# Designing a minibinder for a Parabasalia leucine-rich repeat family protein

Target: MKRLTVDIIMKAPAFRNTLKERELDLRGLKIPRVENLGCTQDQFDVIDFSNNQIETLEDFPLLKRLTTLLINNNLIKKVAENFPDTCPNIKSIMLTNNNIRTFSDISPLTRCNEIQYLSLMENPITKIEDYRLIAIKLFSKLKYLDFQKVTEIERQKAKELTLT

Starting binder: SRPSFSEYLELLNKILEIDLDDFKKEVEKMSPEEREELAKFFQKLYYDILYNLFLFYIKSGGDDDFDDFFPELFEKMREKFSEIMSAFEEAQ

All structures and binding effects here are computed, not measured.

## F54Y+F66L

Binder F54 rests against target Y117, Y144 and F147, while binder F66 has no steady contact. Should F54Y+F66L bind worse than the starting template?

Yes, far worse, the prediction says. No reliable pose emerges, so contacts cannot explain the loss.

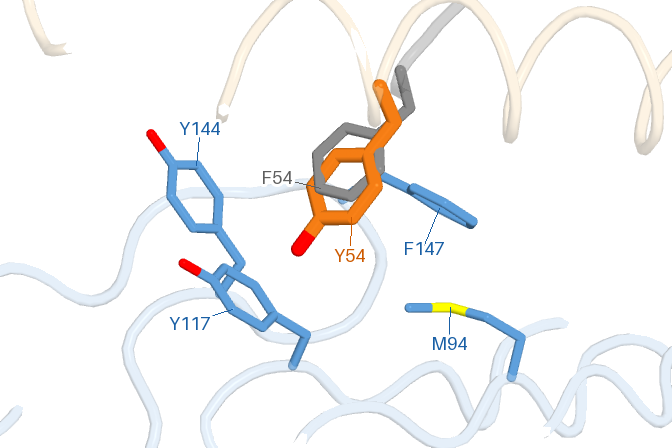
F54Y beside target M94, Y117, Y144 and F147, with the old side chain gray, the new one orange and target residues blue. Only one of the repeated predictions is pictured each time, with dashes for its possible hydrogen bonds; only those that persist from model to model count as bonds in the text.

## Q43S+R78L

Binder Q43 grazes target N73 and N97, and binder R78 grazes target Q148. Does Q43S+R78L improve on the template?

No, a regression is predicted. S43 keeps the same faint contacts, and L78 brushes target M121. Binder F70 stops packing against target F147, which may account for the decline.

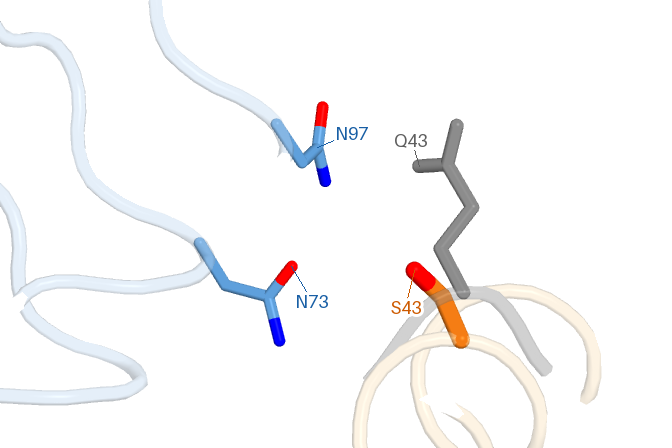
Q43S beside target N73 and N97.

## L50M+F74Y

Binder L50 and F74 both lie against target M121 and F147, with F74 also reaching Q148. How does L50M+F74Y compare with the template?

It is predicted to bind far more weakly, with no dependable pose. This greasy patch may dislike the flexible methionine or the added hydroxyl.

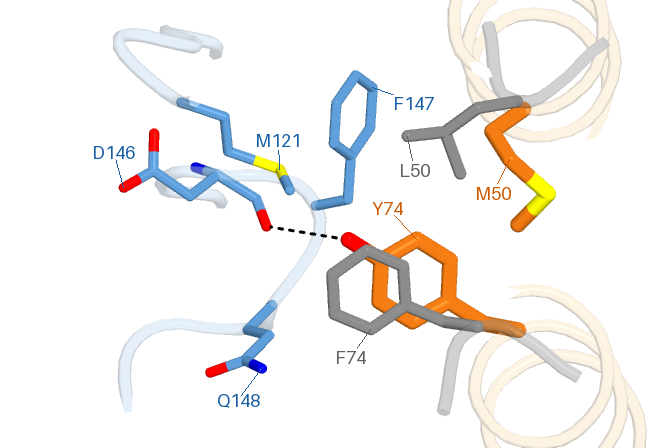
L50M+F74Y beside target M121, F147 and Q148.

## R2E+K44E+L50M+L55Y

Binder R2 touches target F15 and forms salt bridges with E23 and D48, but sits near the like-charged R27. Binder K44 meets target N51, L50 meets M121 and F147, and L55 meets L19. Should this design bind worse?

Yes, far worse in the prediction, and its placement is uncertain. A glutamate facing two target acids is one suspect among the four mutations.

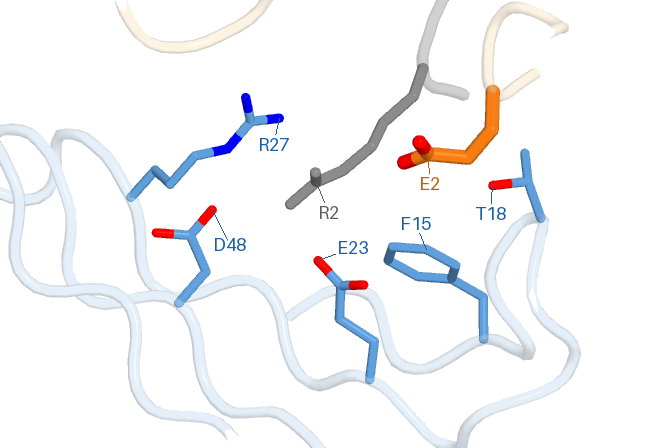
R2E beside target F15, E23, R27 and D48.

## I58F+K59H+S60N+R78T

Binder I58 contacts target Y117 and Y144, and K59 contacts L19. Binder S60 has no steady partner, and R78 skims target Q148. Is this design an improvement?

No, a large regression is predicted. Phenylalanine might crowd the target tyrosines, but without a trustworthy pose that is a guess.

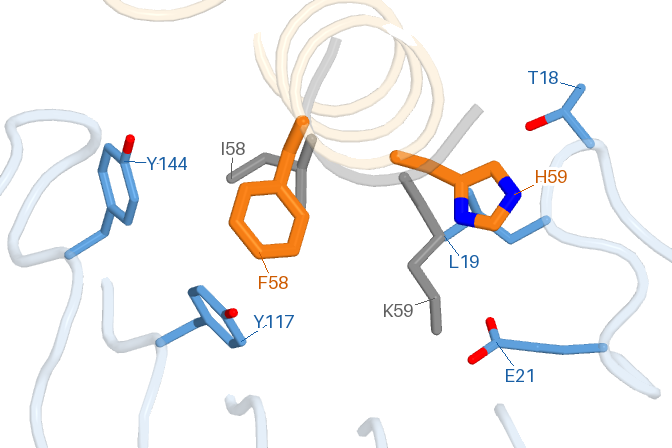
I58F+K59H beside target L19, Y117 and Y144.

## F56Q+F74Q

Binder F56 leans on target T18, and F74 covers target M121, F147 and Q148. How does F56Q+F74Q fare?

Weaker binding is expected. Q56 hydrogen-bonds to target T18, but Q74 only brushes F147. One polar bond probably cannot repay the packing of two rings.

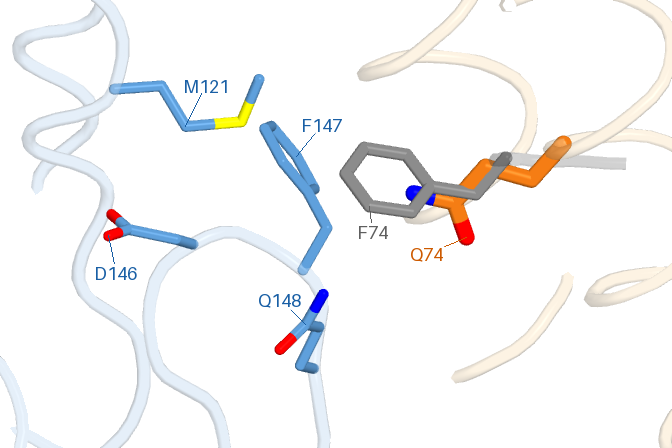
F74Q beside target M121, F147 and Q148.

## R2P+K44Q

Binder R2 bridges to target E23 and D48, touches F15 and lies near R27, while binder K44 rests on target N51. Should R2P+K44Q bind worse than the template?

No, it should bind better, and it becomes the template. P2 nestles against target F15 and T18, and Q44 keeps the N51 contact. Relieving repulsion from target R27 or stiffening the binder's loop may outweigh the lost salt bridges, though neither mutation is tested alone.

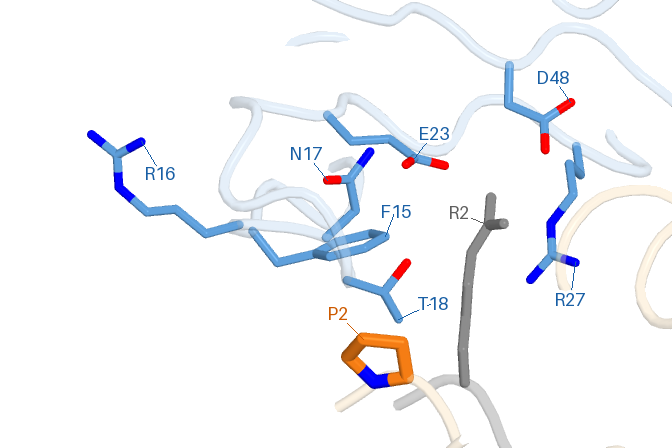
R2P beside target F15, T18, E23, R27 and D48.

## Q43T+K59A+F74E+E75Q

Binder K59 contacts target L19, and F74 contacts M121, F147 and Q148. Binder Q43 skims target N73 and N97, and E75 skims Q148. Does this design improve binding?

No, the prediction is a regression. T43 stays peripheral, A59 only grazes target T18 and L19, and E74 and Q75 hold no steady contact. Lost hydrophobic packing is the likely cost.

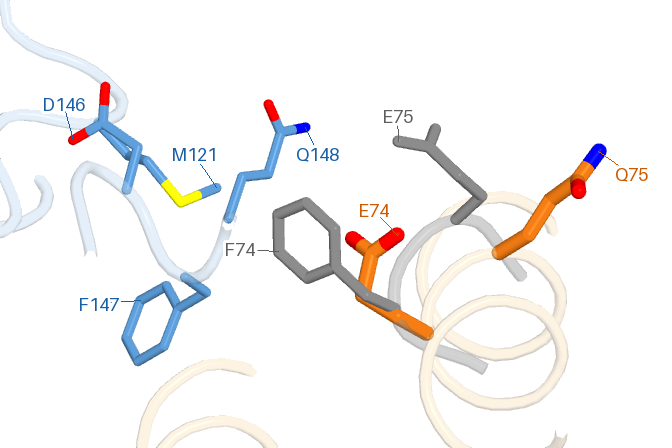
F74E+E75Q beside target M121, F147 and Q148.

## Y51T

Binder Y51, on helix 3, lies against L70 and M94 in the target's strands. How does Y51T compare with the template?

It is predicted to bind more tightly and is carried forward. T51 keeps both contacts and adds a hydrogen bond to target N72. Binder P2, Q44 and Y47 gain contacts with target D25, N73 and M121 respectively, suggesting that the smaller side chain lets the binder settle closer.

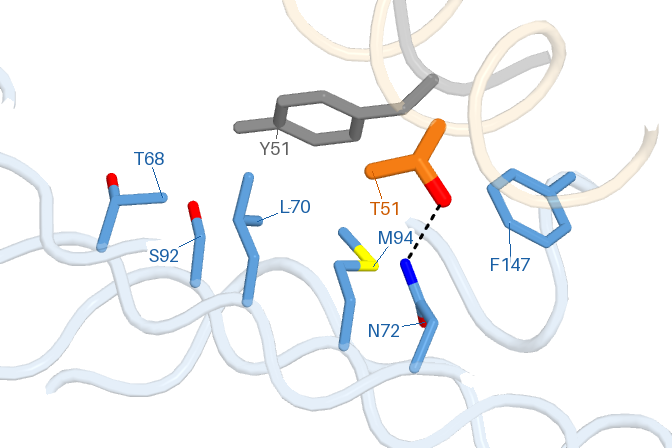
Y51T beside target L70, N72 and M94.

## F5H+F54Y

Binder F5 grazes target T18, and F54 now sits among target M94, Y117, Y144 and F147. Should F5H+F54Y bind worse?

Yes, worse than the template, by prediction. H5 still only grazes target T18, while Y54 loses Y117. Both designs containing F54Y decline, hinting that the hydroxyl fits this pocket poorly.

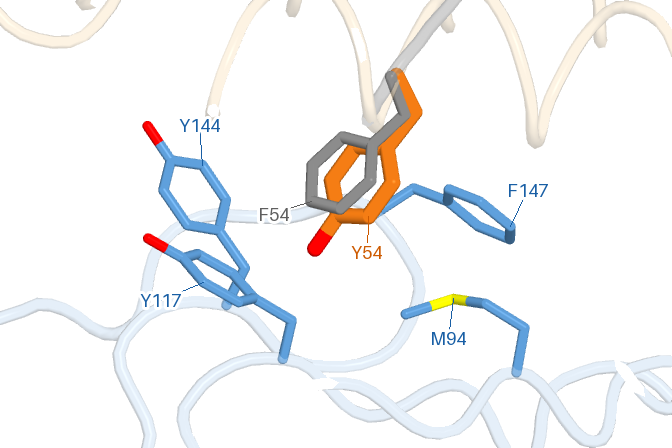
F54Y beside target M94, Y117, Y144 and F147.

## I58V+F70W

Binder I58 meets target Y117 and Y144, while binder F70 now only brushes target F147. Is I58V+F70W an improvement?

Yes, a predicted improvement, and the new template. V58 retains only target Y117, but W70 presses against F147 and hydrogen-bonds to its backbone. Tryptophan's ring NH, which phenylalanine lacks, plausibly helps, although valine may contribute too.

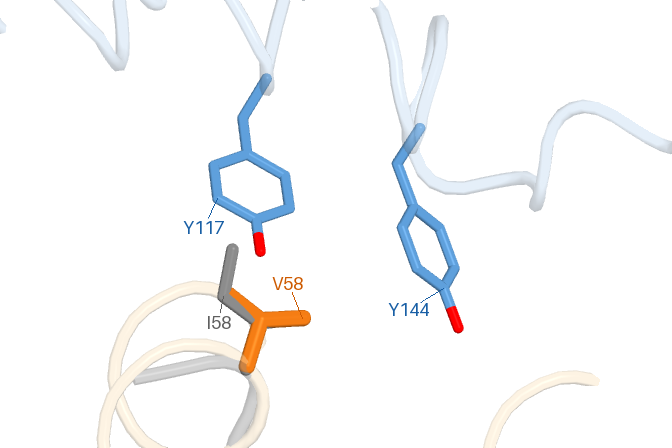
I58V beside target Y117 and Y144.

## Y46L+F66W

Binder Y46 skims target M121, and binder F66 now rests on target Y144. How does Y46L+F66W fare?

Its predicted binding is about the same, so the template stays. Neither new residue makes steady contact. Target Y144 loses a hydrogen bond from binder D67 but gains packing from binder V58, perhaps an even trade.

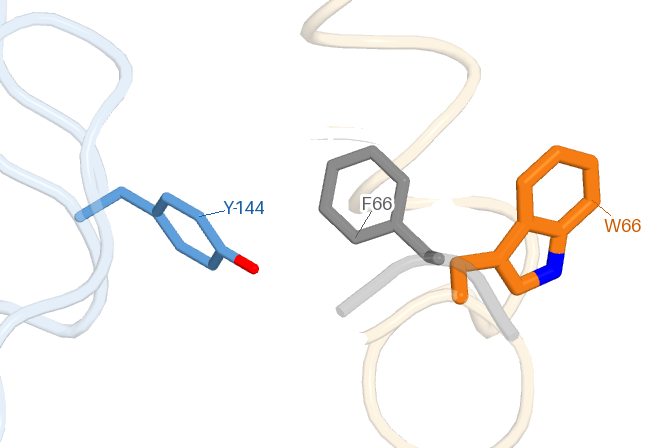
F66W beside target Y144.

## F54W+F56A

Binder F54 fills the pocket of target M94, Y117, Y144 and F147, and binder F56 covers target T18 and L19. Should F54W+F56A bind worse?

Yes, it should bind far worse. W54 keeps the same partners, but A56 scarcely reaches target L19. Binder L55 shifts from target M94 to L70, binder V58 replaces F66 against target Y144, and binder D48 loses its salt bridge to target R27. The bulkier ring may displace the helix just as alanine weakens its grip.

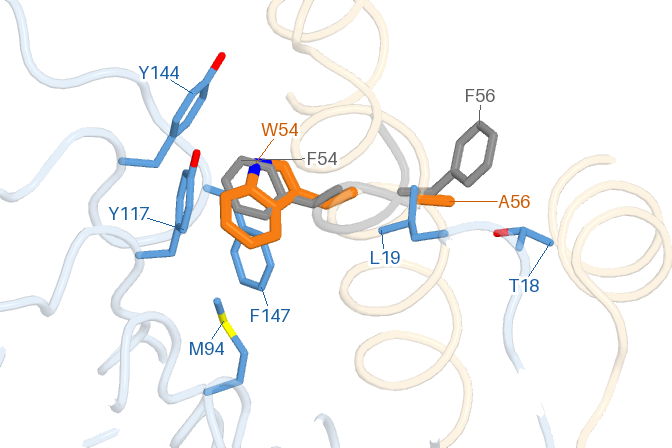
F54W+F56A beside target T18, L19, M94, Y117, Y144 and F147.

## Y47S+L50F

Binder Y47 spans target T96, N97, M121 and E122, and binder L50 touches target F147. Does Y47S+L50F improve binding?

No, it is a predicted regression. F50 still meets target F147, and S47 hydrogen-bonds to N73 but gives up the tyrosine's packing. Serine is probably too small, despite added contacts from binder Q43 and V58.

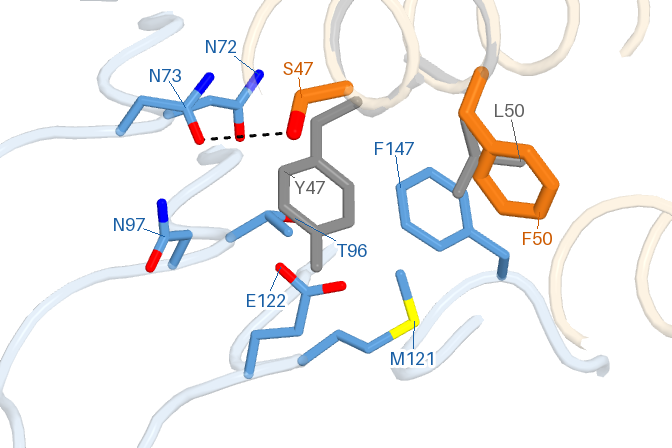
Y47S+L50F beside target N73, T96, N97, M121, E122 and F147.

## Y47H+N52R+F66L+F74V

Binder Y47 covers target T96, N97, M121 and E122, while binder N52 has no steady partner. Binder F66 touches target Y144, and F74 touches M121, F147 and Q148. How does this design compare with the template?

Tighter binding is predicted, so it becomes the template. H47 hydrogen-bonds to target N73 and E122 while still packing against T96 and N97. R52 forms salt bridges with target E23 and D48, the acids R2 once engaged. These gains apparently outweigh the costs: L66 loses contact, V74 only grazes target F147, and binder D48 approaches the like-charged target D48.

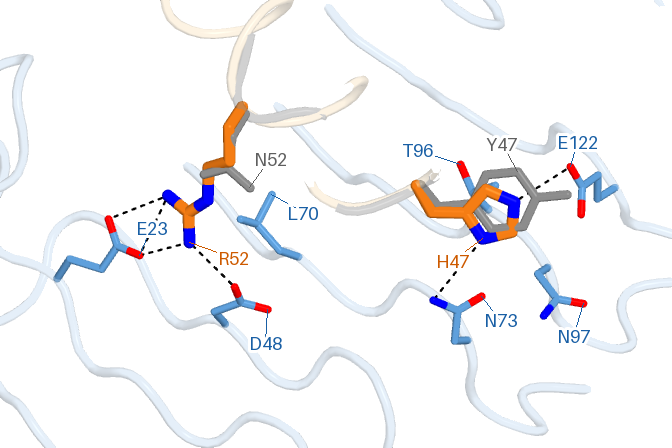
Y47H+N52R beside target E23, D48, N73, T96, N97 and E122.

## H47Y

Binder H47 hydrogen-bonds to target N73 and E122 and lies against T96 and N97. Should restoring tyrosine make binding worse?

Yes, it should bind worse. Y47 regains target M121 but loses both hydrogen bonds, and binder D48 loses its salt bridge to target R27. This lone mutation isolates histidine's advantage, probably its ability to pack and hydrogen-bond at once.

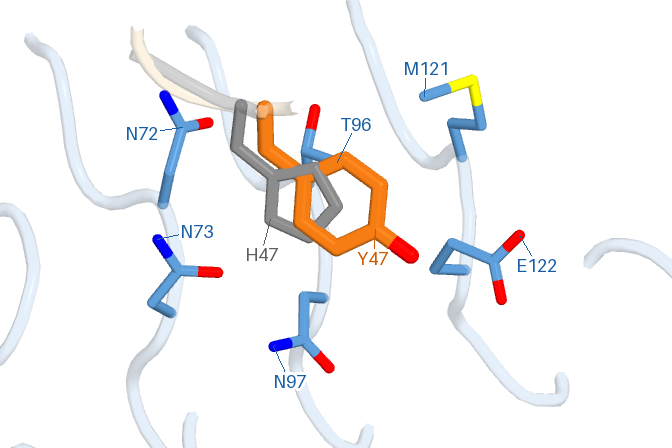
H47Y beside target N73, T96, N97, M121 and E122.

## What the target wants

The best design carries R2P+K44Q+Y47H+Y51T+N52R+I58V+F66L+F70W+F74V. It is predicted to bind far better than the start, with a confidently modelled interface.

Final binder: SPPSFSEYLELLNKILEIDLDDFKKEVEKMSPEEREELAKFFQQLYHDILTRLFLFYVKSGGDDDLDDFWPELVEKMREKFSEIMSAFEEAQ

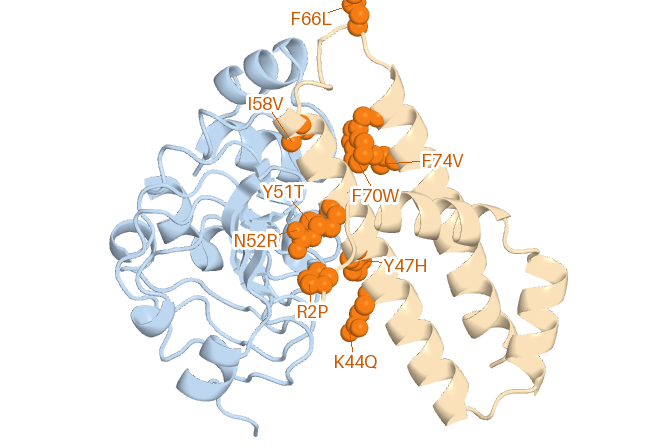
The final complex, with the target pale blue, the binder pale orange and the mutated side chains as orange spheres.

The predictions favor an interface carried by binder helix 3. The clearest preferences are histidine at 47, a compact polar ring for target N73 and E122, and threonine at 51, which fits against target L70 and M94 while bonding to N72.

The best-scoring arrangement also keeps binder L50, F54, L55, F56 and V58 as hydrophobic contacts, with F54 in the target's aromatic pocket. Binder R52 pairs with target E23 and D48, binder D48 with target R27, and binder K59 with target E21. At the edges, binder P2 meets target F15, and binder W70 bonds to the backbone of target F147.

The predictions caution against tyrosine or tryptophan at binder position 54, methionine or phenylalanine at 50, serine at 47, loss of the ring at 56, and polar residues at 74, where valine is tolerated. Each of these warnings rests on combined mutations, so none is established alone.